The target is a DUF1330 domain-containing protein from a Dehalococcoidia bacterium.

Target sequence: MAAYVLAQGRVEDREKLNQYLAGAGATLAPHNAKVLAFTEDPEVVEGEVPNNRFVLIEFPDVEMARAWYNSDGYAAVRGLRIESTPGTLVILEGMG

Starting nanobody, numbered sequentially along the chain: EVKLVESGGGLVQPGGSLRLSCAASGSDSGMAIMGWYRQTPGKQRDLVADIIYRGGTYYGDSVKGRFTISRDNTKNTVYLQMNSLKPEDTAVYYCYGVNHGLLFYWGQGTQVTVSS

A model of the two together, with the target as the first chain:
């Protein structure tokens, strides 16, 4: 059953975010991840949204999404995202 | 493989202008982000400007108001219009891109020299 990582935050340090981007994308392929959507200008249809950066990534299952997040490759760079772009990262199990 | 090719560098007098361009080609060459870094001897690379496929632009403080970034998505090309150039802008300018799969690519660099 597919799993989805939804990451969102507000970009506060562009330089540090770009350091993250330089290393983060290459961590996805070993876990069979697929980037489904990326924006820094979401259309707000309803409510107040403090975040301006959204990424949606599909994984084969929850175990693979967890393995990616905790992988050595991602661990080496994930602090750059957290520091530069405060927000949330959640794993959503798909319904099939 | 994605390939980034810069052009437009050169020698210019203080107060002059240059326009850099960088074209992305190859498989998966659509770019979510394109932009420019620069590096002077003995210093780290600095982010100069970047532009999102749909969205805003970013400019480093030292170039804001003087440099303008733009892109032509039909050509997978980013441009940097550099006006009111100063000796401090002398550097190797590197194009970079992040594709829609979030993979990061560098160009080879182009020299910009601002000197009388």
């Amino acid at each position: 059953m597919a799993a989805y990582v939804l990451a969102q935050g507000r970009v506060e340090d562009r330089e540090k975010l770009n350091q993250y981007l330089a290393g983060a994308g290459a961590t996805l392929a070993p876990h069979n991840a697929k980037v489904l959507a990326f924006t820094e200008d979401p259309e707000v249809v309803e409510g107040e949204v403090p975040n301006n950066r959204f990424v949606l990534i599909e994984f084969p299952d929850v175990e693979m999404a967890r393995a990616w997040y905790n992988s050595d490759g991602y661990a080496a760079v994930r602090g750059l995202r957290i520091e530069s772009t405060p927000g949330t990262l959640v794993i959503l199990e798909g319904m099939g | 493989e994605v390939k980034l090719v810069e052009s437009g560098g050169g020698l210019v007098q203080p107060g002059g202008s240059l326009r850099l361009s960088c074209a992305a080609s190859g498989s998966d060459s659509g770019m979510a982000i394109m932009g420019w870094y620069r590096q002077t001897p003995g210093k780290q690379r600095d982010l100069v400007a970047d532009i999102i496929y749909r969205g805003g632009t970013y400019y480093g403080d030292s170039v804001k108001g003087r440099f303008t970034i733009s892109r032509d998505n039909t050509k997978n090309t980013v441009y940097l219009q550099m006006n009111s150039l100063k000796p401090e802008d002398t550097a190797v300018y590197y194009c970079y891109g992040v594709n829609h799969g979030l993979l990061f690519y560098w160009g080879q660099g182009t020299q910009v020299t601002v000197s009388s």

All structures and binding outcomes here are computed predictions, not measurements.

The first variant, F104W in the nanobody's CDR3, is a better predicted binder. F104 rests against L21 and A22 on a target helix, and the tryptophan keeps those contacts while extending to N18. Its broader ring probably covers more of the helix surface. This variant becomes the baseline, on which the next swaps are made.

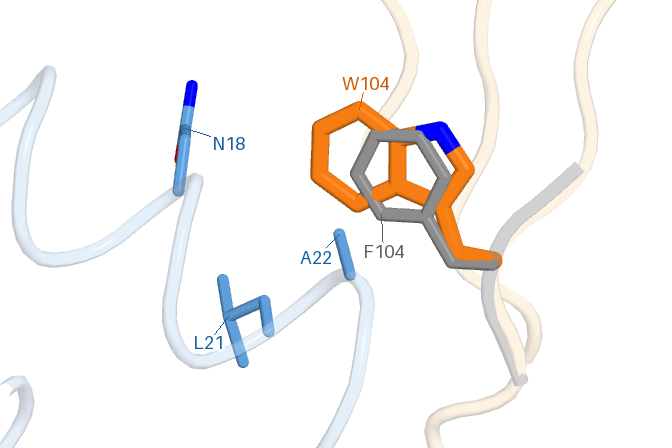
F104W beside target N18, L21 and A22, with the old side chain in gray, the new one in orange and target residues in blue. Only one of the repeated predictions is pictured each time, with dashes for its possible hydrogen bonds; the text counts only contacts that most of the models share.

Pairing A32E in CDR1 with Y58W in CDR2 has a positive predicted effect. Like the alanine, E32 lies against target F38, but it also hydrogen-bonds to the backbone of target E40. W58 keeps the tyrosine's contact with target R14 and adds E15. Nearby, binder R54 gains a salt bridge and a backbone hydrogen bond with target D41. The credit cannot be divided between the swaps, and both enter the baseline.

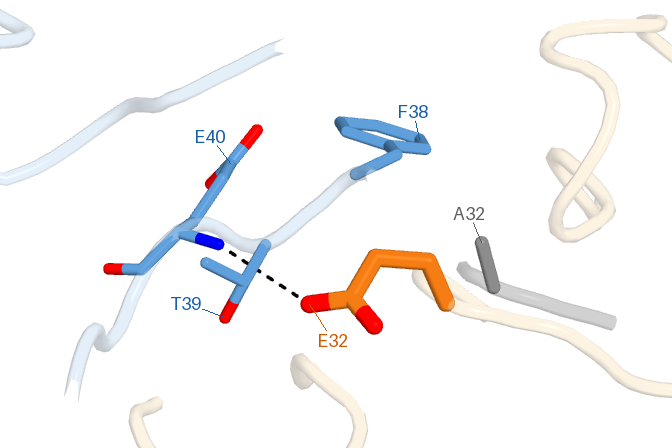
A32E with target F38, T39 and E40.

W104Y is predicted to be deleterious. Tyrosine covers target L21 and A22 but, like the original phenylalanine, falls short of N18. Binder Y37 also loses its hydrogen bond to N18, although binder I52 picks up a contact with target D41. The reach of the double ring seems to matter, and W104 stays.

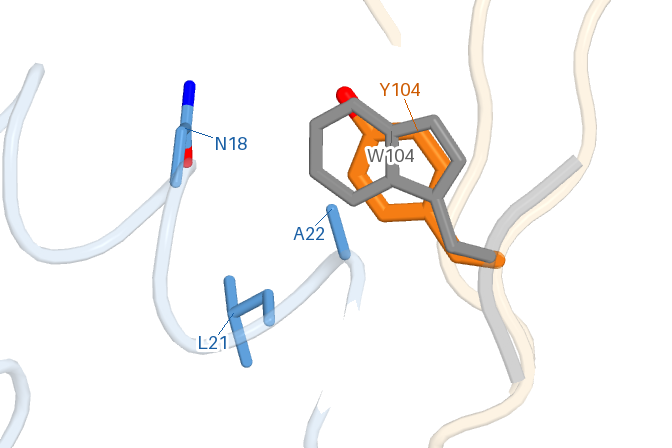
W104Y with target N18, L21 and A22.

The variant carrying L102F in CDR3 is a poorer predicted binder. L102 sits against the target strand residues V35 and F38, and phenylalanine touches these as well as L21. However, binder R54 loses its hold on target D41. The rigid ring may shift the nanobody enough to cost more at a distance than it gains locally.

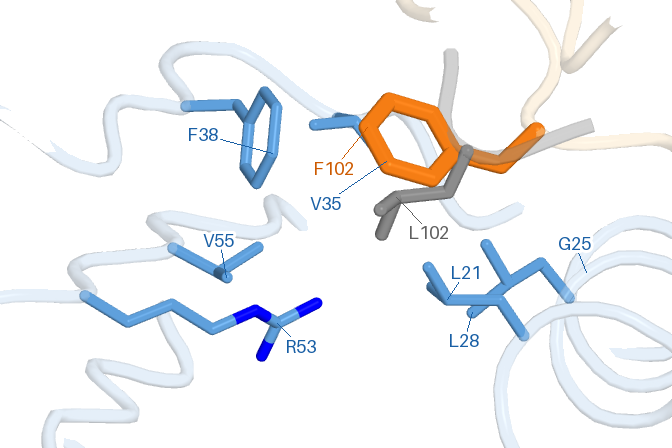
L102F among target L21, G25, L28, V35, F38, R53 and V55.

For D50S in CDR2 together with L103F in CDR3, the predicted effect is strongly negative. D50 forms a salt bridge with target R14 and a hydrogen bond with N18, whereas the shorter serine hardly reaches either. F103 lies on target G25, as the leucine does. The lost polar bonds are the visible cost, but the ring at 103 may also contribute.

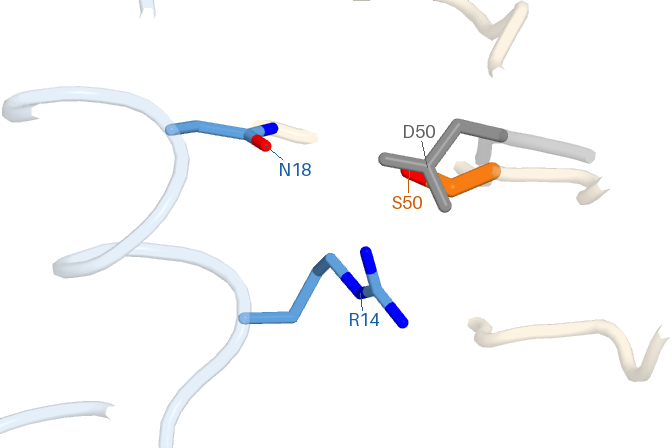
D50S with target R14 and N18.

Combining R54L in CDR2 with G101Q in CDR3 gives a poorer predicted binder. Glutamine adds packing and a backbone hydrogen bond at target V35, which the glycine only grazes. Leucine, though, can reproduce none of the arginine's polar bonds to target D41, and binder V98 comes away from target F38. Those losses plausibly outweigh the gain.

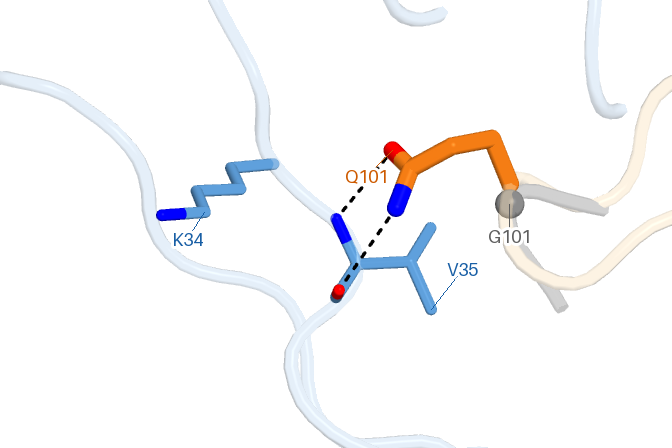
G101Q with target K34 and V35.

D50N with R54T is predicted to be neutral. Both salt bridges disappear, as does the bond from position 50 to target N18, yet N50 hydrogen-bonds to target R14 and T54 to target D41. Uncharged polar groups can apparently stand in for this pair of charges, provided they still reach their partners. The baseline is unchanged.

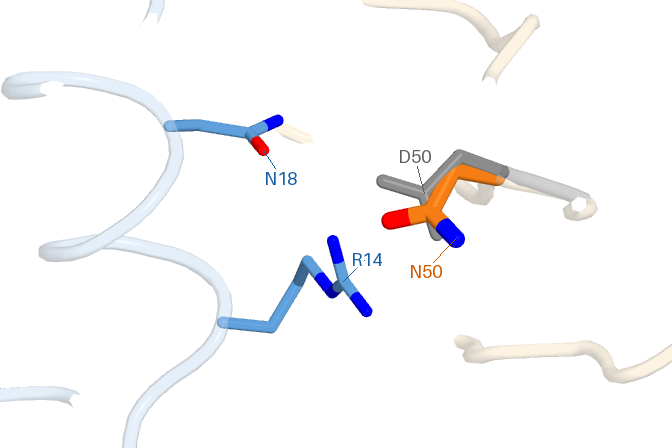
D50N with target R14 and N18.

Y96E, at the base of CDR3, is predicted to be strongly deleterious. The tyrosine donates or accepts a hydrogen bond at target N18, while glutamate finds no lasting partner. The surrounding interface suffers too: binder L47 leaves target E15, binder D46 comes close to that like-charged residue, and binder R54 loses some of its contact with target D41. The long aromatic side chain may help set the whole binding geometry.

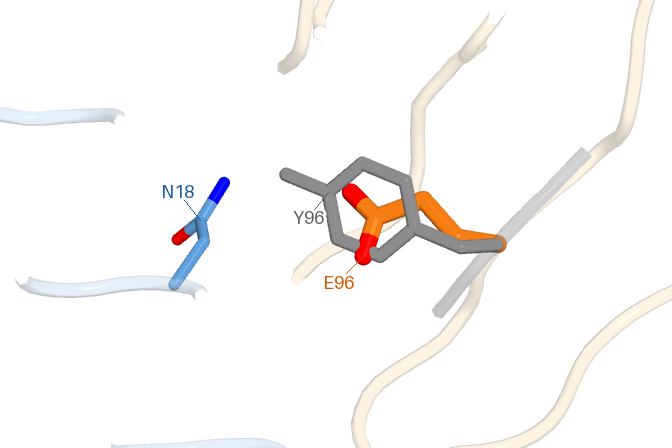
Y96E with target N18.

With L103Y, the nanobody is a much poorer predicted binder. Both side chains rest on target G25, so the contacts do not explain the drop. A glycine leaves a shallow patch on a helix, which may suit leucine better than a rigid ring. This result also suggests that L103F could have contributed to the earlier loss alongside D50S.

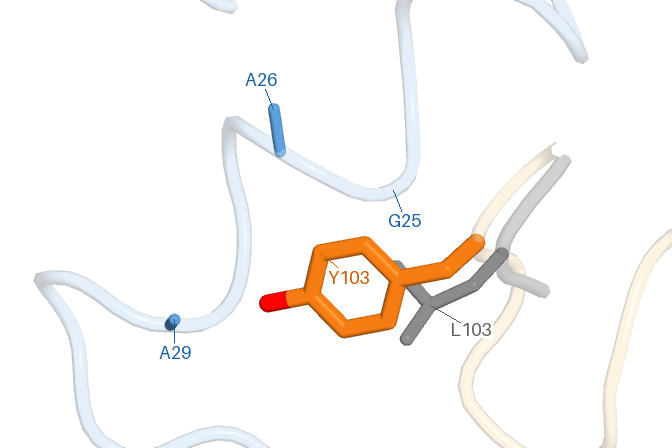
L103Y with target G25, A26 and A29.

The predicted effect of I33F in CDR1 is strongly negative. Isoleucine fits against target F38 and E40. Phenylalanine keeps both and reaches across to R14 and L21, but binder V98 loses its contact with F38. The ring probably crowds the space between the target's helix and strand, so touching more residues need not mean a better fit.

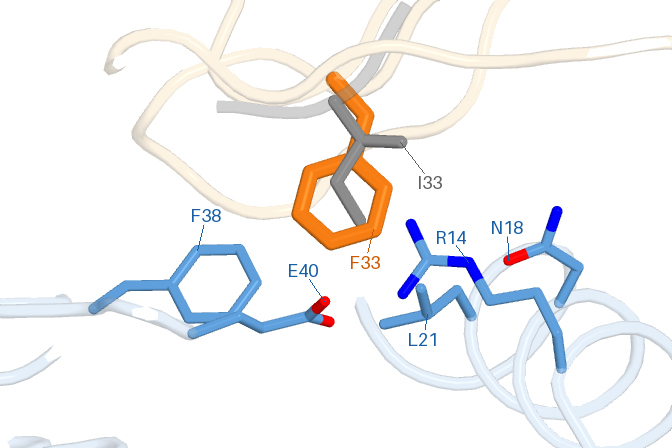
I33F with target R14, N18, L21, F38 and E40.

E32D and L102M together make a much poorer predicted binder. Aspartate, one carbon shorter than glutamate, stays against target F38 but loses the hydrogen bond to the E40 backbone. Methionine retains the leucine's partners, target V35 and F38, while binder R54 sits less closely against target D41. Either the shortened reach at 32 or the more flexible chain at 102 could be responsible.

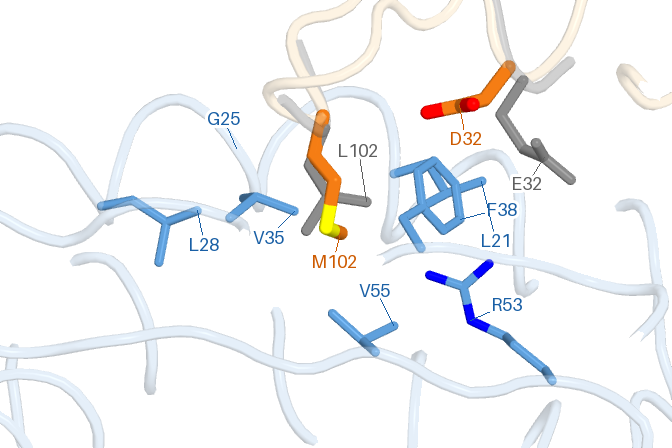
L102M, from the variant also carrying E32D, among target L21, G25, L28, V35, F38, R53 and V55.

Y96I combined with N99L, both in CDR3, is predicted to be highly deleterious. In the baseline, Y96 bonds to target N18 and N99 only brushes target F38. The variant cannot be placed reliably on the target, so its contacts are unknown. Isoleucine has no group to replace the tyrosine hydroxyl, which fits the Y96E result, though N99L may share the blame.

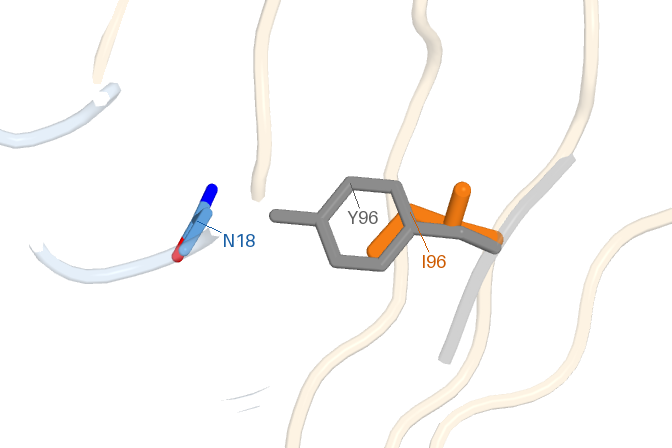
Y96I with target N18.

H100Y in CDR3 is predicted to be beneficial. The histidine skims target V35 and F38, whereas tyrosine settles against F38. A larger, less polar ring is a plausible match for this aromatic side chain on the target's strand. Y100 joins the baseline.

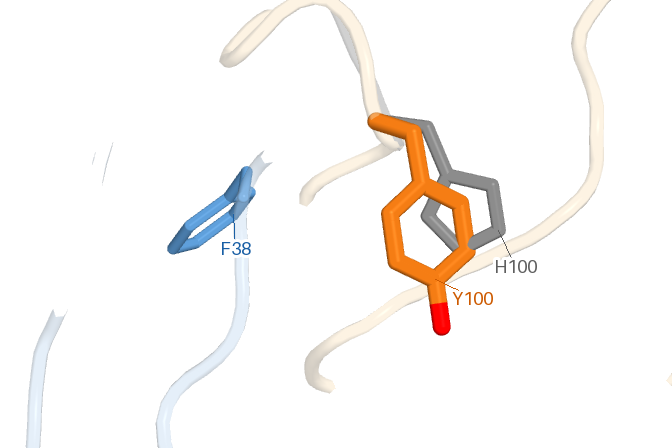
H100Y with target F38.

For N99G with L102D, the predicted effect is strongly negative, and the modelled binding arrangement becomes uncertain. Aspartate puts a charge where leucine meets the nonpolar target residues V35 and F38, which is likely to be costly. N99 has little contact to lose, but glycine there could also loosen CDR3.

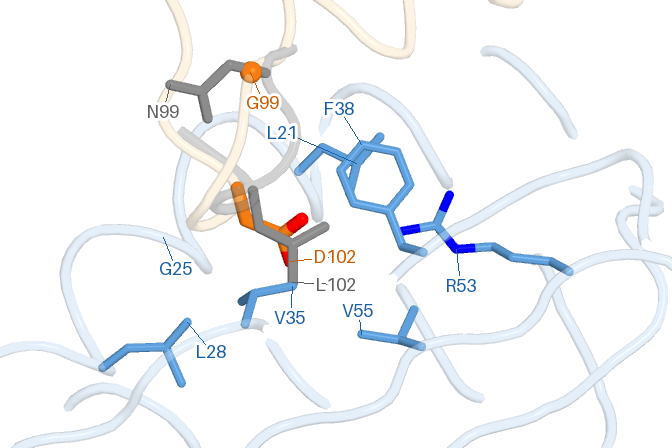
L102D, from the variant also carrying N99G, among target L21, G25, L28, V35, F38, R53 and V55.

The variant with Y100A and L102I is a much poorer predicted binder. Alanine scarcely reaches target F38, and isoleucine keeps V35 but gives up F38. CDR1 slips as well: binder E32 loses target T39 and its bond to the E40 backbone, and binder I33 loses E40. Withdrawing support from F38 may unsettle this entire side of the interface.

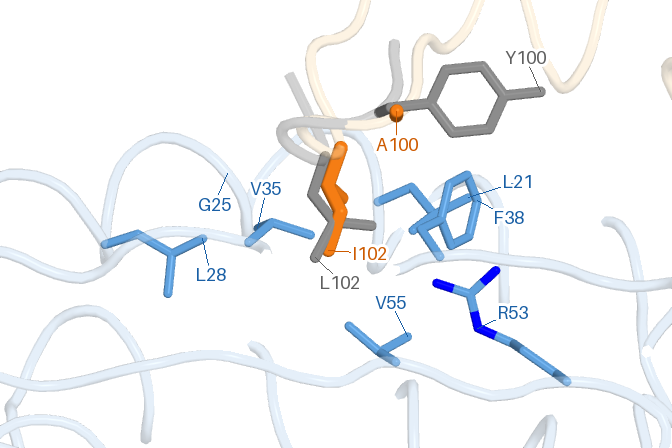
L102I, from the variant also carrying Y100A, among target L21, G25, L28, V35, F38, R53 and V55.

L102I alone is also predicted to be strongly deleterious. The leucine's fit against target V35 and F38 gives way to a complex with no dependable arrangement, so this swap does harm even with Y100 present. Isoleucine matches leucine in size and nonpolar character but branches closer to the backbone, which suggests that position 102 selects for shape.

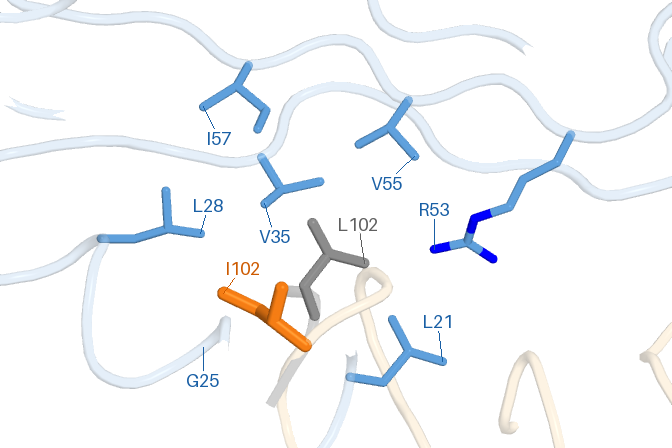
L102I among target L21, G25, L28, V35, R53, V55 and I57.

D50W yields a much poorer predicted binder, whose position on the target is unresolved. It replaces the small acidic partner of target R14 and N18 with a bulky ring. Since asparagine is tolerated here alongside R54T, crowding and lost polar bonding are likelier causes than loss of charge alone.

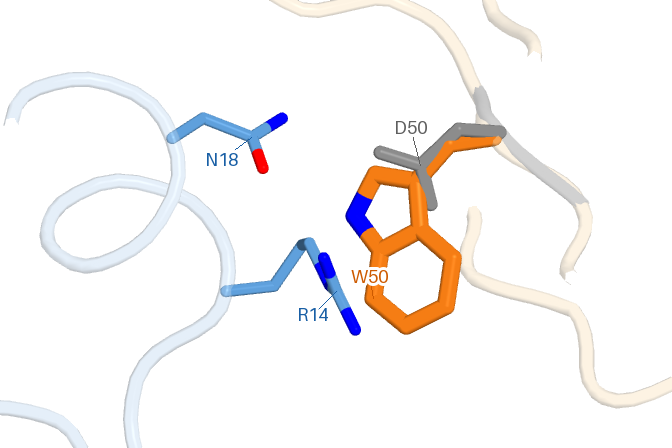
D50W, laid onto the baseline's pose, with target R14 and N18.

The best design overall carries A32E, Y58W, H100Y and F104W. It is a far better predicted binder than the starting nanobody, and its interface is modelled with confidence.

Final sequence: EVKLVESGGGLVQPGGSLRLSCAASGSDSGMEIMGWYRQTPGKQRDLVADIIYRGGTWYGDSVKGRFTISRDNTKNTVYLQMNSLKPEDTAVYYCYGVNYGLLWYWGQGTQVTVSS

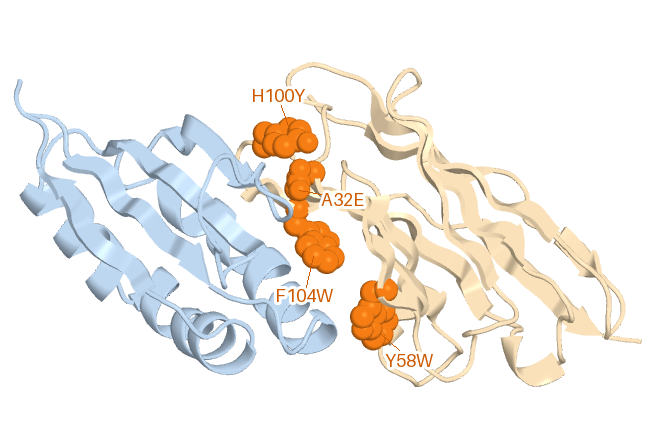
The final complex, with the target in pale blue, the binder in pale orange and the side chains that differ from the start as orange spheres.

The predictions favor a binder that spans the target's helix from R14 to G25 and the strand and loop from V35 to D41. Along the helix, they favor tryptophan at binder position 104, over N18, L21 and A22, and leucine at 103, against G25. Target N18 takes hydrogen bonds from binder Y37, D50 and Y96, with tyrosine preferred at 96. Binder L47 and W58 cover target R14 and E15, although W58 is supported only jointly with E32.

On the strand, target F38 is the hub, surrounded by binder E32, I33, V98, Y100 and L102. Here the predictions favor tyrosine at 100, a compact nonpolar side chain at 33 and specifically leucine at 102, while glutamate at 32 is long enough to reach the target's E40 backbone. Positions 50 and 54 appear to need polar groups that can bond to target R14 and D41, with aspartate and arginine serving about as well as asparagine and threonine.

The predictions argue against aromatic bulk at 33, 50, 102 and 103, isoleucine at 102, glutamate at 96 and a smaller ring at 104. Larger side chains are favored where they extend a contact along the target's surface and leave the rest of the interface intact.